# Fitting a nanobody to a helical face of a plant glutaredoxin

A surface that mixes greasy and polar side chains poses a chemical problem: a binder must cover the hydrocarbon without stripping polar groups of water and leaving them unpaired. The site on this glutaredoxin domain-containing protein from a flowering plant (Magnoliopsida) was such a surface, mostly helical, with leucines and methionines beside acidic residues and a histidine.

Target sequence: MDQVTRLASQRAVVIFSTSTCCMCHTVTQLFRELGVNTMVVELDKEPRGKEMEKGLARLLGRSAGVPAVFIGGRLVGSTDKVMSLHLSGNLVPLLRNAGALWV

Starting nanobody (VHH): QWQLVESGGGLVQAGGSLRLSCTASGFTSRIIIRAWYRQTAGNEREWVAFIYSSGTPFYAKSVKGRFTISRDNAKNTVYLQMNSLKPEDTAVYYCATQTRDKYGDTEVHWGQGTPVTVSS

Backbone model:
Amino acid sequence: MDQVTRLASQRAVVIFSTSTCCMCHTVTQLFRELGVNTMVVELDKEPRGKEMEKGLARLLGRSAGVPAVFIGGRLVGSTDKVMSLHLSGNLVPLLRNAGALWV
Amino acid sequence: QWQLVESGGGLVQAGGSLRLSCTASGFTSRIIIRAWYRQTAGNEREWVAFIYSSGTPFYAKSVKGRFTISRDNAKNTVYLQMNSLKPEDTAVYYCATQTRDKYGDTEVHWGQGTPVTVSS
């Protein structure tokens, strides 16, 4: 968990993913459409990636720990939460408050 | 006065296909996103797919690979091609648009819904 917290604080938007996760790609594509730079942490390439995924799953309340999206160092959620926030018009204000969007 | 008109719903056997259409008219603000939601009785509406005006699509996990969203900007119409339908796809399907005014404010507009029933 301390490793997750450290990585999640390094950029305005941090996405924990795995290289085989299709919904992780979908979430990353959303931020690309918004013109937002993201830091993608591929847990299958991290030394303690399995431990980190387990911790993320607990935080999300799910069996899977990815995708996990952090904005401004705070956990926003996984795919459905991010998409729901966007479709309701609430994602862009979060991104602006974190300095991820300048307009 | 704006309008969203859905069509294409109905009854289909599991494994079958349907194509939903939604035509927009009378909008004065810029349409940014066209979306499909669905709702079963007693539950909240859930997003199914959405597409940006640029053509970039997004899908819920439960429909990815089976459903395709597309649009025809000249006809102001969004489509949902639903293939390999399952009984759990049974719902009322709603077309929605997200508009943005010149101040950056967002508004979501809903169609009346079109029922889809998938029988086993």

All structures and outcomes here were computed, and none was confirmed by experiment. Numbering runs sequentially along each chain rather than by an antibody scheme.

At the start, the binder's Ile33, Tyr37, Trp47 and Phe50 gathered around target Leu87, while its CDR2 loop lay against target Leu30 and Glu33. Each variant was built from, and compared with, the best design so far, called the incumbent.

## 1. Y52N and Q98L

Binder Tyr52, in CDR2, rested against target Leu30 and Glu33 and hydrogen-bonded to His86. Binder Gln98, in CDR3, hydrogen-bonded to the target backbone at His86 and Leu87. With Y52N and Q98L, the binder was expected to bind far less tightly. No reliable binding geometry emerged, and the loss of the ring could not be separated from that of the backbone bonds. The starting design remained the incumbent.

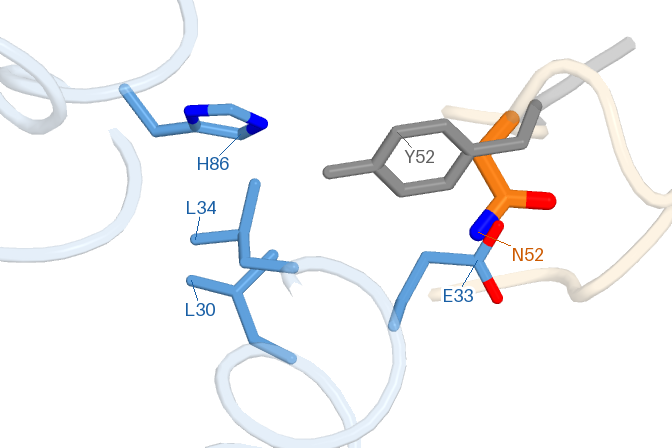
Y52N laid onto the earlier design's pose, with the old side chain gray, the new one orange, and target Leu30, Glu33, Leu34 and His86 blue. The close-ups each come from a single predicted structure, whose polar contacts are dashed; the text counts only contacts that most of the models share.

## 2. T56N

The hydroxyl-bearing Thr56, in CDR2, hydrogen-bonded to target Glu33. The predicted binding outlook for T56N was roughly neutral. Asn56 bonded to the same glutamate, suggesting that an amide could serve this carboxylate about as well as a hydroxyl. The substitution was not carried forward.

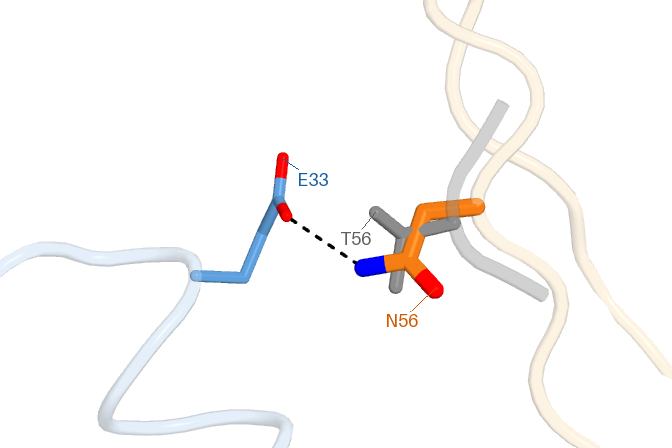
T56N beside target Glu33.

## 3. Q98D and V108L

In CDR3, Gln98 bonded to the backbone of target His86 and Leu87, and Val108 only grazed Leu87. Once Q98D and V108L were in the sequence, computed affinity was far lower, and both were dropped. The binder could not be placed with confidence. Aspartate is shorter than glutamine and cannot donate a side-chain hydrogen bond, a plausible cost, although Leu108 may have contributed.

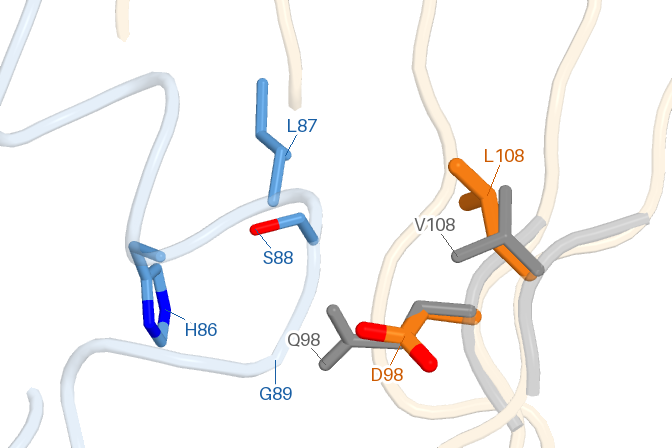
Q98D and V108L laid onto the earlier pose, near target His86, Leu87, Ser88 and Gly89.

## 4. Y52T

This substitution put a small, branched side chain where binder Tyr52 had met target Leu30, Glu33 and His86. When Y52T was modeled, the complex was greatly destabilized, so the incumbent stood. The new contacts were uncertain, but threonine probably lacked the reach to span the surface that tyrosine had covered.

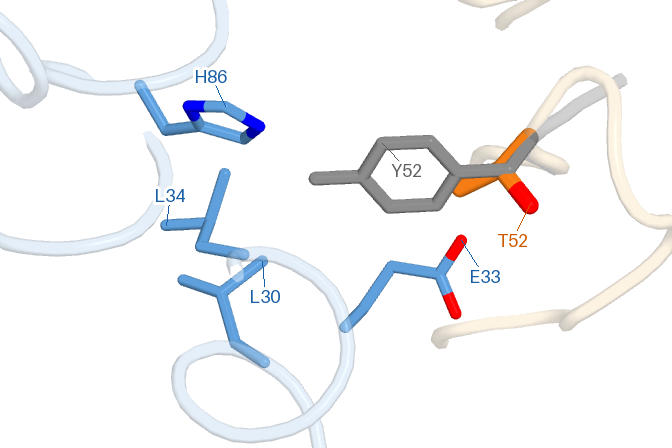
Y52T on the earlier pose, with target Leu30, Glu33, Leu34 and His86.

## 5. Y52F and F58L

Y52F removed the hydroxyl from binder Tyr52, a hydrogen-bond partner of target His86. F58L removed a CDR2 ring that lay on target Thr26, Gln29 and Leu30. Incorporating both was predicted to reduce affinity sharply, and neither was kept. No dependable arrangement was found, and either change could have been responsible.

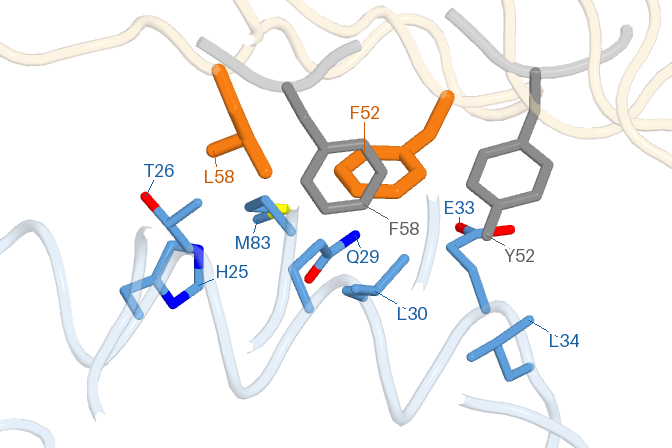
Y52F and F58L among target residues including Thr26, Gln29, Leu30 and Glu33.

## 6. I33L

Binder Ile33, in CDR1, touched target His86 and Leu87. With I33L, the binder was expected to bind more tightly, and this variant became the incumbent. Leu33 rested on target Leu87 and gained no new partner, so the contacts did not explain the improvement. Moving the branch point one carbon outward may simply have eased the fit.

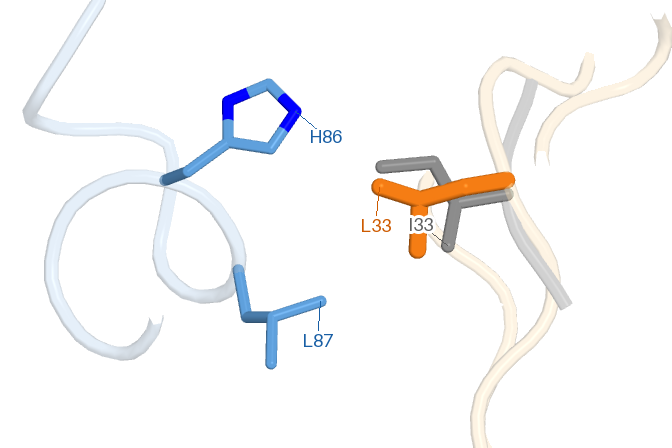
I33L beside target His86 and Leu87.

## 7. Y52M and Q98L

In the new incumbent, binder Tyr52 lay against target Leu30, Glu33 and His86 and still bonded to the histidine. Binder Gln98 held the backbone of target His86 and Leu87. The predicted binding outlook for Y52M with Q98L was positive, and both joined I33L in the incumbent.

Met52 packed against target His86, and Leu98 against the target's loop residue Gly89. Binder Leu33 also reached target His86, and binder Thr56 settled against target Glu33, although binder Arg100 came near the like charge of target Arg96. Added nonpolar packing may have outweighed the lost hydrogen bonds, but neither substitution could be credited alone. Q98L had also appeared in variant 1, a reminder that a losing pair need not condemn both its members.

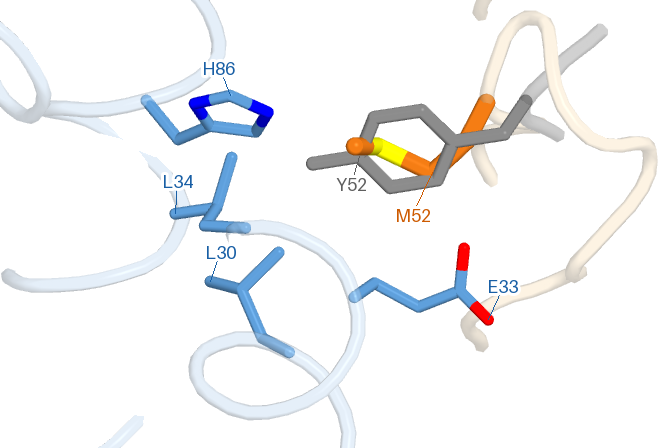
Y52M with target Leu30, Glu33, Leu34 and His86.

## 8. F58L

Binder Phe58 now covered target Gln29, Leu30 and Glu33. Once F58L alone was in the sequence, predicted affinity was far lower, and phenylalanine stayed. The variant had no well-defined position on the target. Since leucine is also hydrophobic, the broad, flat shape of the ring probably mattered against this helix.

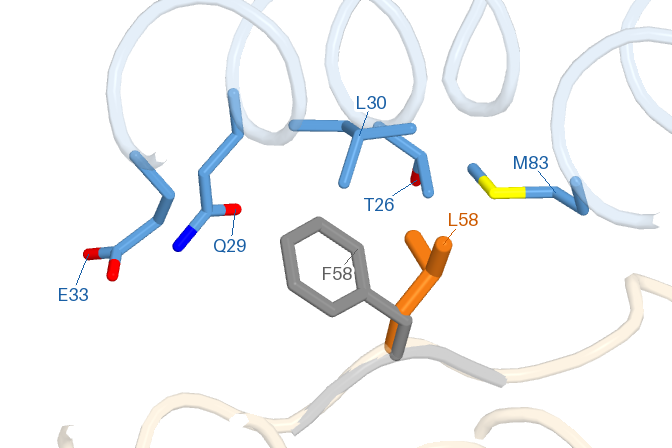
F58L on the earlier pose, with target Thr26, Gln29, Leu30, Glu33 and Met83.

## 9. T56S and K102Y

Binder Thr56 both touched and hydrogen-bonded to target Glu33, whereas Lys102, in CDR3, had no lasting contact with the target. When T56S and K102Y were modeled, the complex was stabilized, and both were carried forward.

Ser56 preserved both interactions with the glutamate, and binder Met52 now leaned on it too. Tyr102 found no steady partner. Removing threonine's methyl group may have let CDR2 settle around target Glu33, but an indirect effect of K102Y could not be excluded.

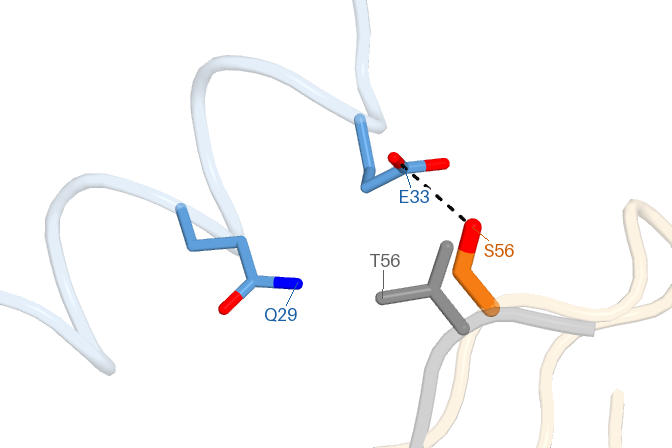
T56S beside target Gln29 and Glu33.

## 10. M52F and F58L

Binder Met52 touched target Glu33, and binder Phe58 spanned target Gln29, Leu30 and Glu33. Incorporating M52F and F58L was predicted to reduce affinity greatly, leaving the incumbent in place. No trustworthy contacts could be read. F58L had already been costly alone, and a ring at position 52 apparently did not compensate.

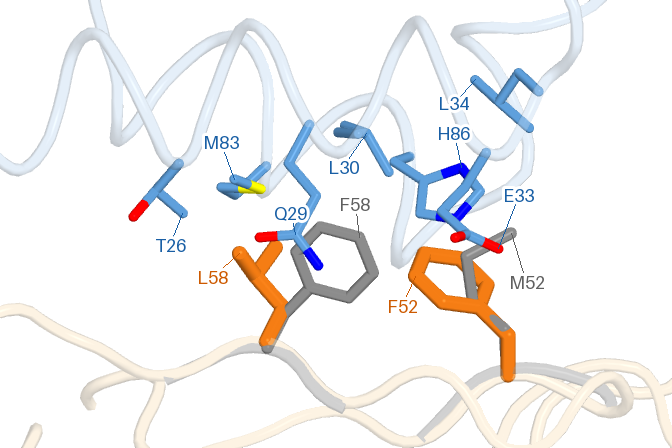
M52F and F58L on the earlier pose, with target residues including Gln29, Leu30, Glu33 and His86.

## 11. M52F and T106N

Here the change at Met52, next to target Glu33, was paired with one at CDR3 Thr106, which sat against target Gly89. With M52F and T106N, the binder was expected to bind far less tightly, and the pair was discarded. Its placement was unresolved. A rigid ring at 52 or the loss of threonine's packing at 106 could each have done the damage.

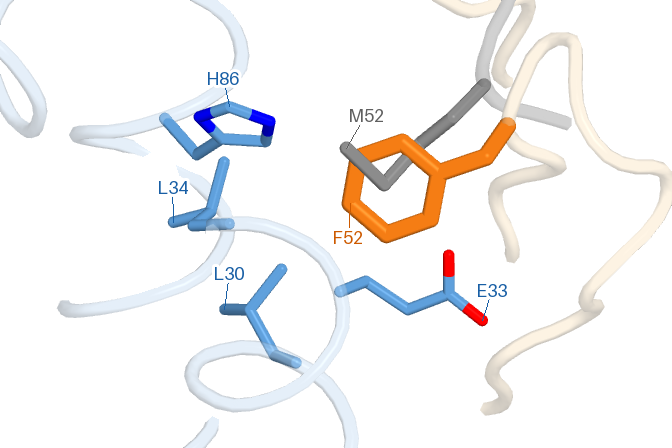
M52F with target Leu30, Glu33, Leu34 and His86.

## 12. M52F and F58I

Binder Met52 and Phe58 both met target Glu33, with the ring extending over Gln29 and Leu30. The predicted binding outlook for M52F with F58I was strongly negative, and the incumbent held. No convincing complex formed. Isoleucine probably made a poor stand-in for a flat ring, but M52F was never tested alone, so its share remained unknown.

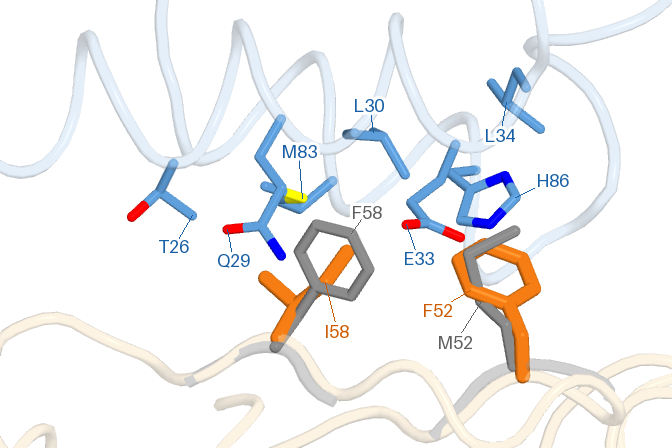
M52F and F58I on the earlier pose, with target residues including Gln29, Leu30, Glu33 and His86.

## 13. A35M and T106R

Binder Ala35, in CDR1, lightly brushed target Leu87, and binder Thr106 met target Gly89. Once A35M and T106R were in the sequence, computed affinity was far lower, and neither was retained. The binding geometry was left uncertain. Both substitutions added bulk and one added charge, so crowding or an unfavorable charge were possible causes.

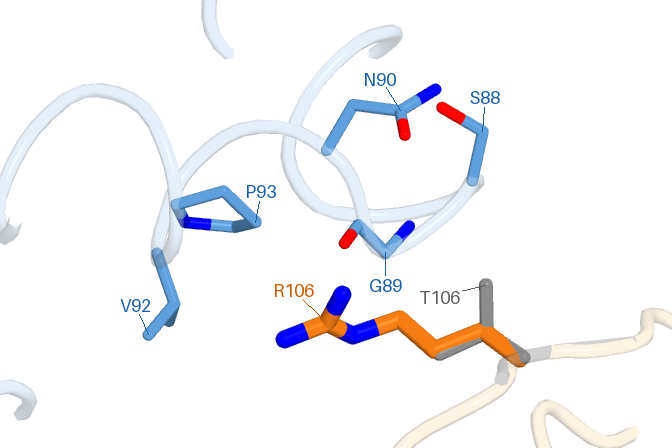
T106R on the earlier pose, with target Ser88, Gly89, Asn90, Val92 and Pro93.

## 14. M52Y

This substitution restored the original tyrosine in place of binder Met52, which lay against target Glu33. When M52Y was modeled, the complex was greatly destabilized, and methionine stayed. No clear docking arrangement remained, although the starting design had accommodated tyrosine. The intervening changes at binder positions 33, 56, 98 and 102 may have produced a fit that suited a flexible chain better than a bulky ring.

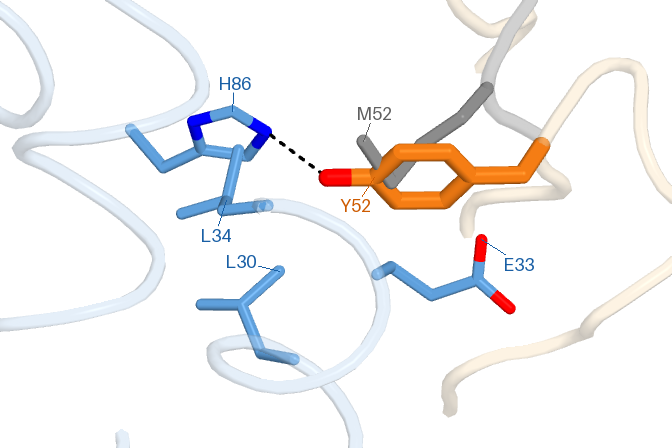
M52Y with target Leu30, Glu33, Leu34 and His86.

## 15. F58M

A flexible thioether replaced the ring of binder Phe58 over target Gln29, Leu30 and Glu33. Incorporating F58M was predicted to reduce affinity steeply, so it was set aside. The new contacts could not be assigned reliably. As with leucine, hydrophobicity without an aromatic face seemed insufficient here.

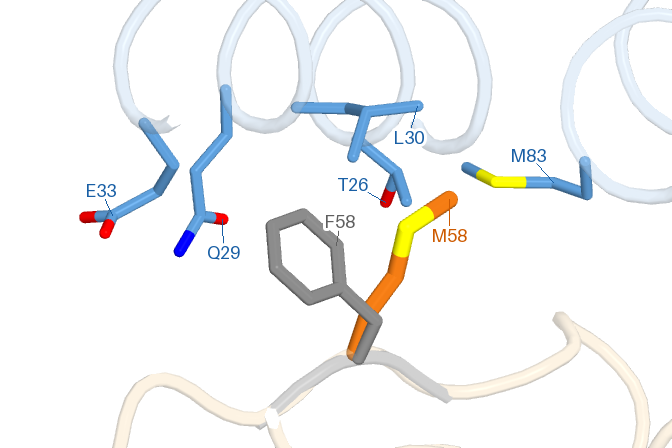
F58M on the earlier pose, with target Thr26, Gln29, Leu30, Glu33 and Met83.

## 16. F50L

Binder Phe50, in CDR2, touched target Leu30, Met83, His86 and Leu87. With F50L, the binder was expected to bind far less tightly, and the incumbent was unchanged. The variant found no secure orientation. Leucine was probably too small to bridge the two helical stretches as the ring had.

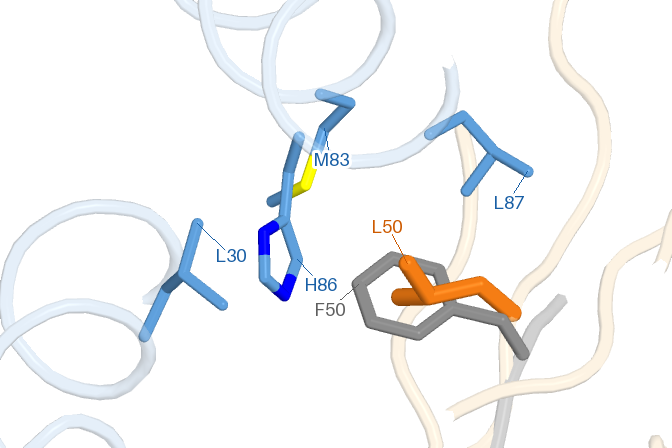
F50L with target Leu30, Met83, His86 and Leu87.

## What the predictions favored

The best design overall was variant 9, carrying I33L, Y52M, T56S, Q98L and K102Y. It was predicted to bind far better than the start, although its modeled interface was only moderately certain.

Final sequence: QWQLVESGGGLVQAGGSLRLSCTASGFTSRIILRAWYRQTAGNEREWVAFIMSSGSPFYAKSVKGRFTISRDNAKNTVYLQMNSLKPEDTAVYYCATLTRDYYGDTEVHWGQGTPVTVSS

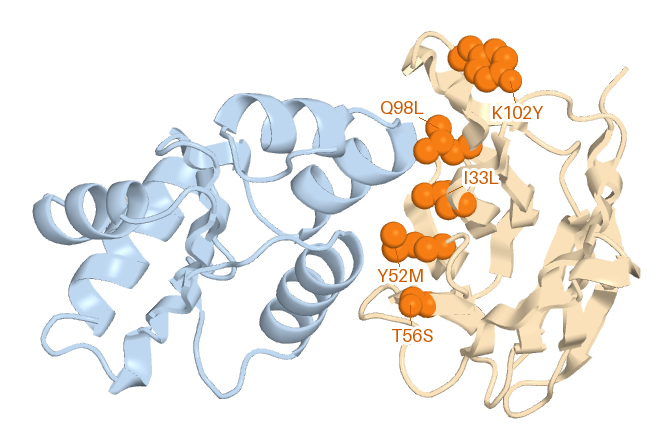
The whole final complex, with the target pale blue, the binder pale orange and the side chains that differ from the start as orange spheres.

The predictions favored a hydrophobic center over target Leu30, Met83, His86 and Leu87. Binder Phe50 bridged that patch, Leu33 and Trp47 flanked it, and Phe58 lay along the helix bearing target Gln29 and Leu30. Target Glu33 was met by small hydrogen-bond donors, binder Ser54 and Ser56, and by the flexible Met52. At the edges, binder Leu98 and Thr106 covered target Gly89, while binder Lys61 touched target Met23 and binder Lys64 bonded to target Thr26, though no variant isolated these edge contacts.

The clearest changes to avoid were leucine at binder position 50, leucine or methionine at 58, threonine at 52, and a return to tyrosine at 52 once its surroundings had changed. Phe52, Asp98 and larger residues at 35 or 106 were suspect, but appeared only in pairs. In these predictions, the target favored a binder with aromatic rings at 50 and 58, adaptable nonpolar side chains around them, and small polar donors beside its glutamate.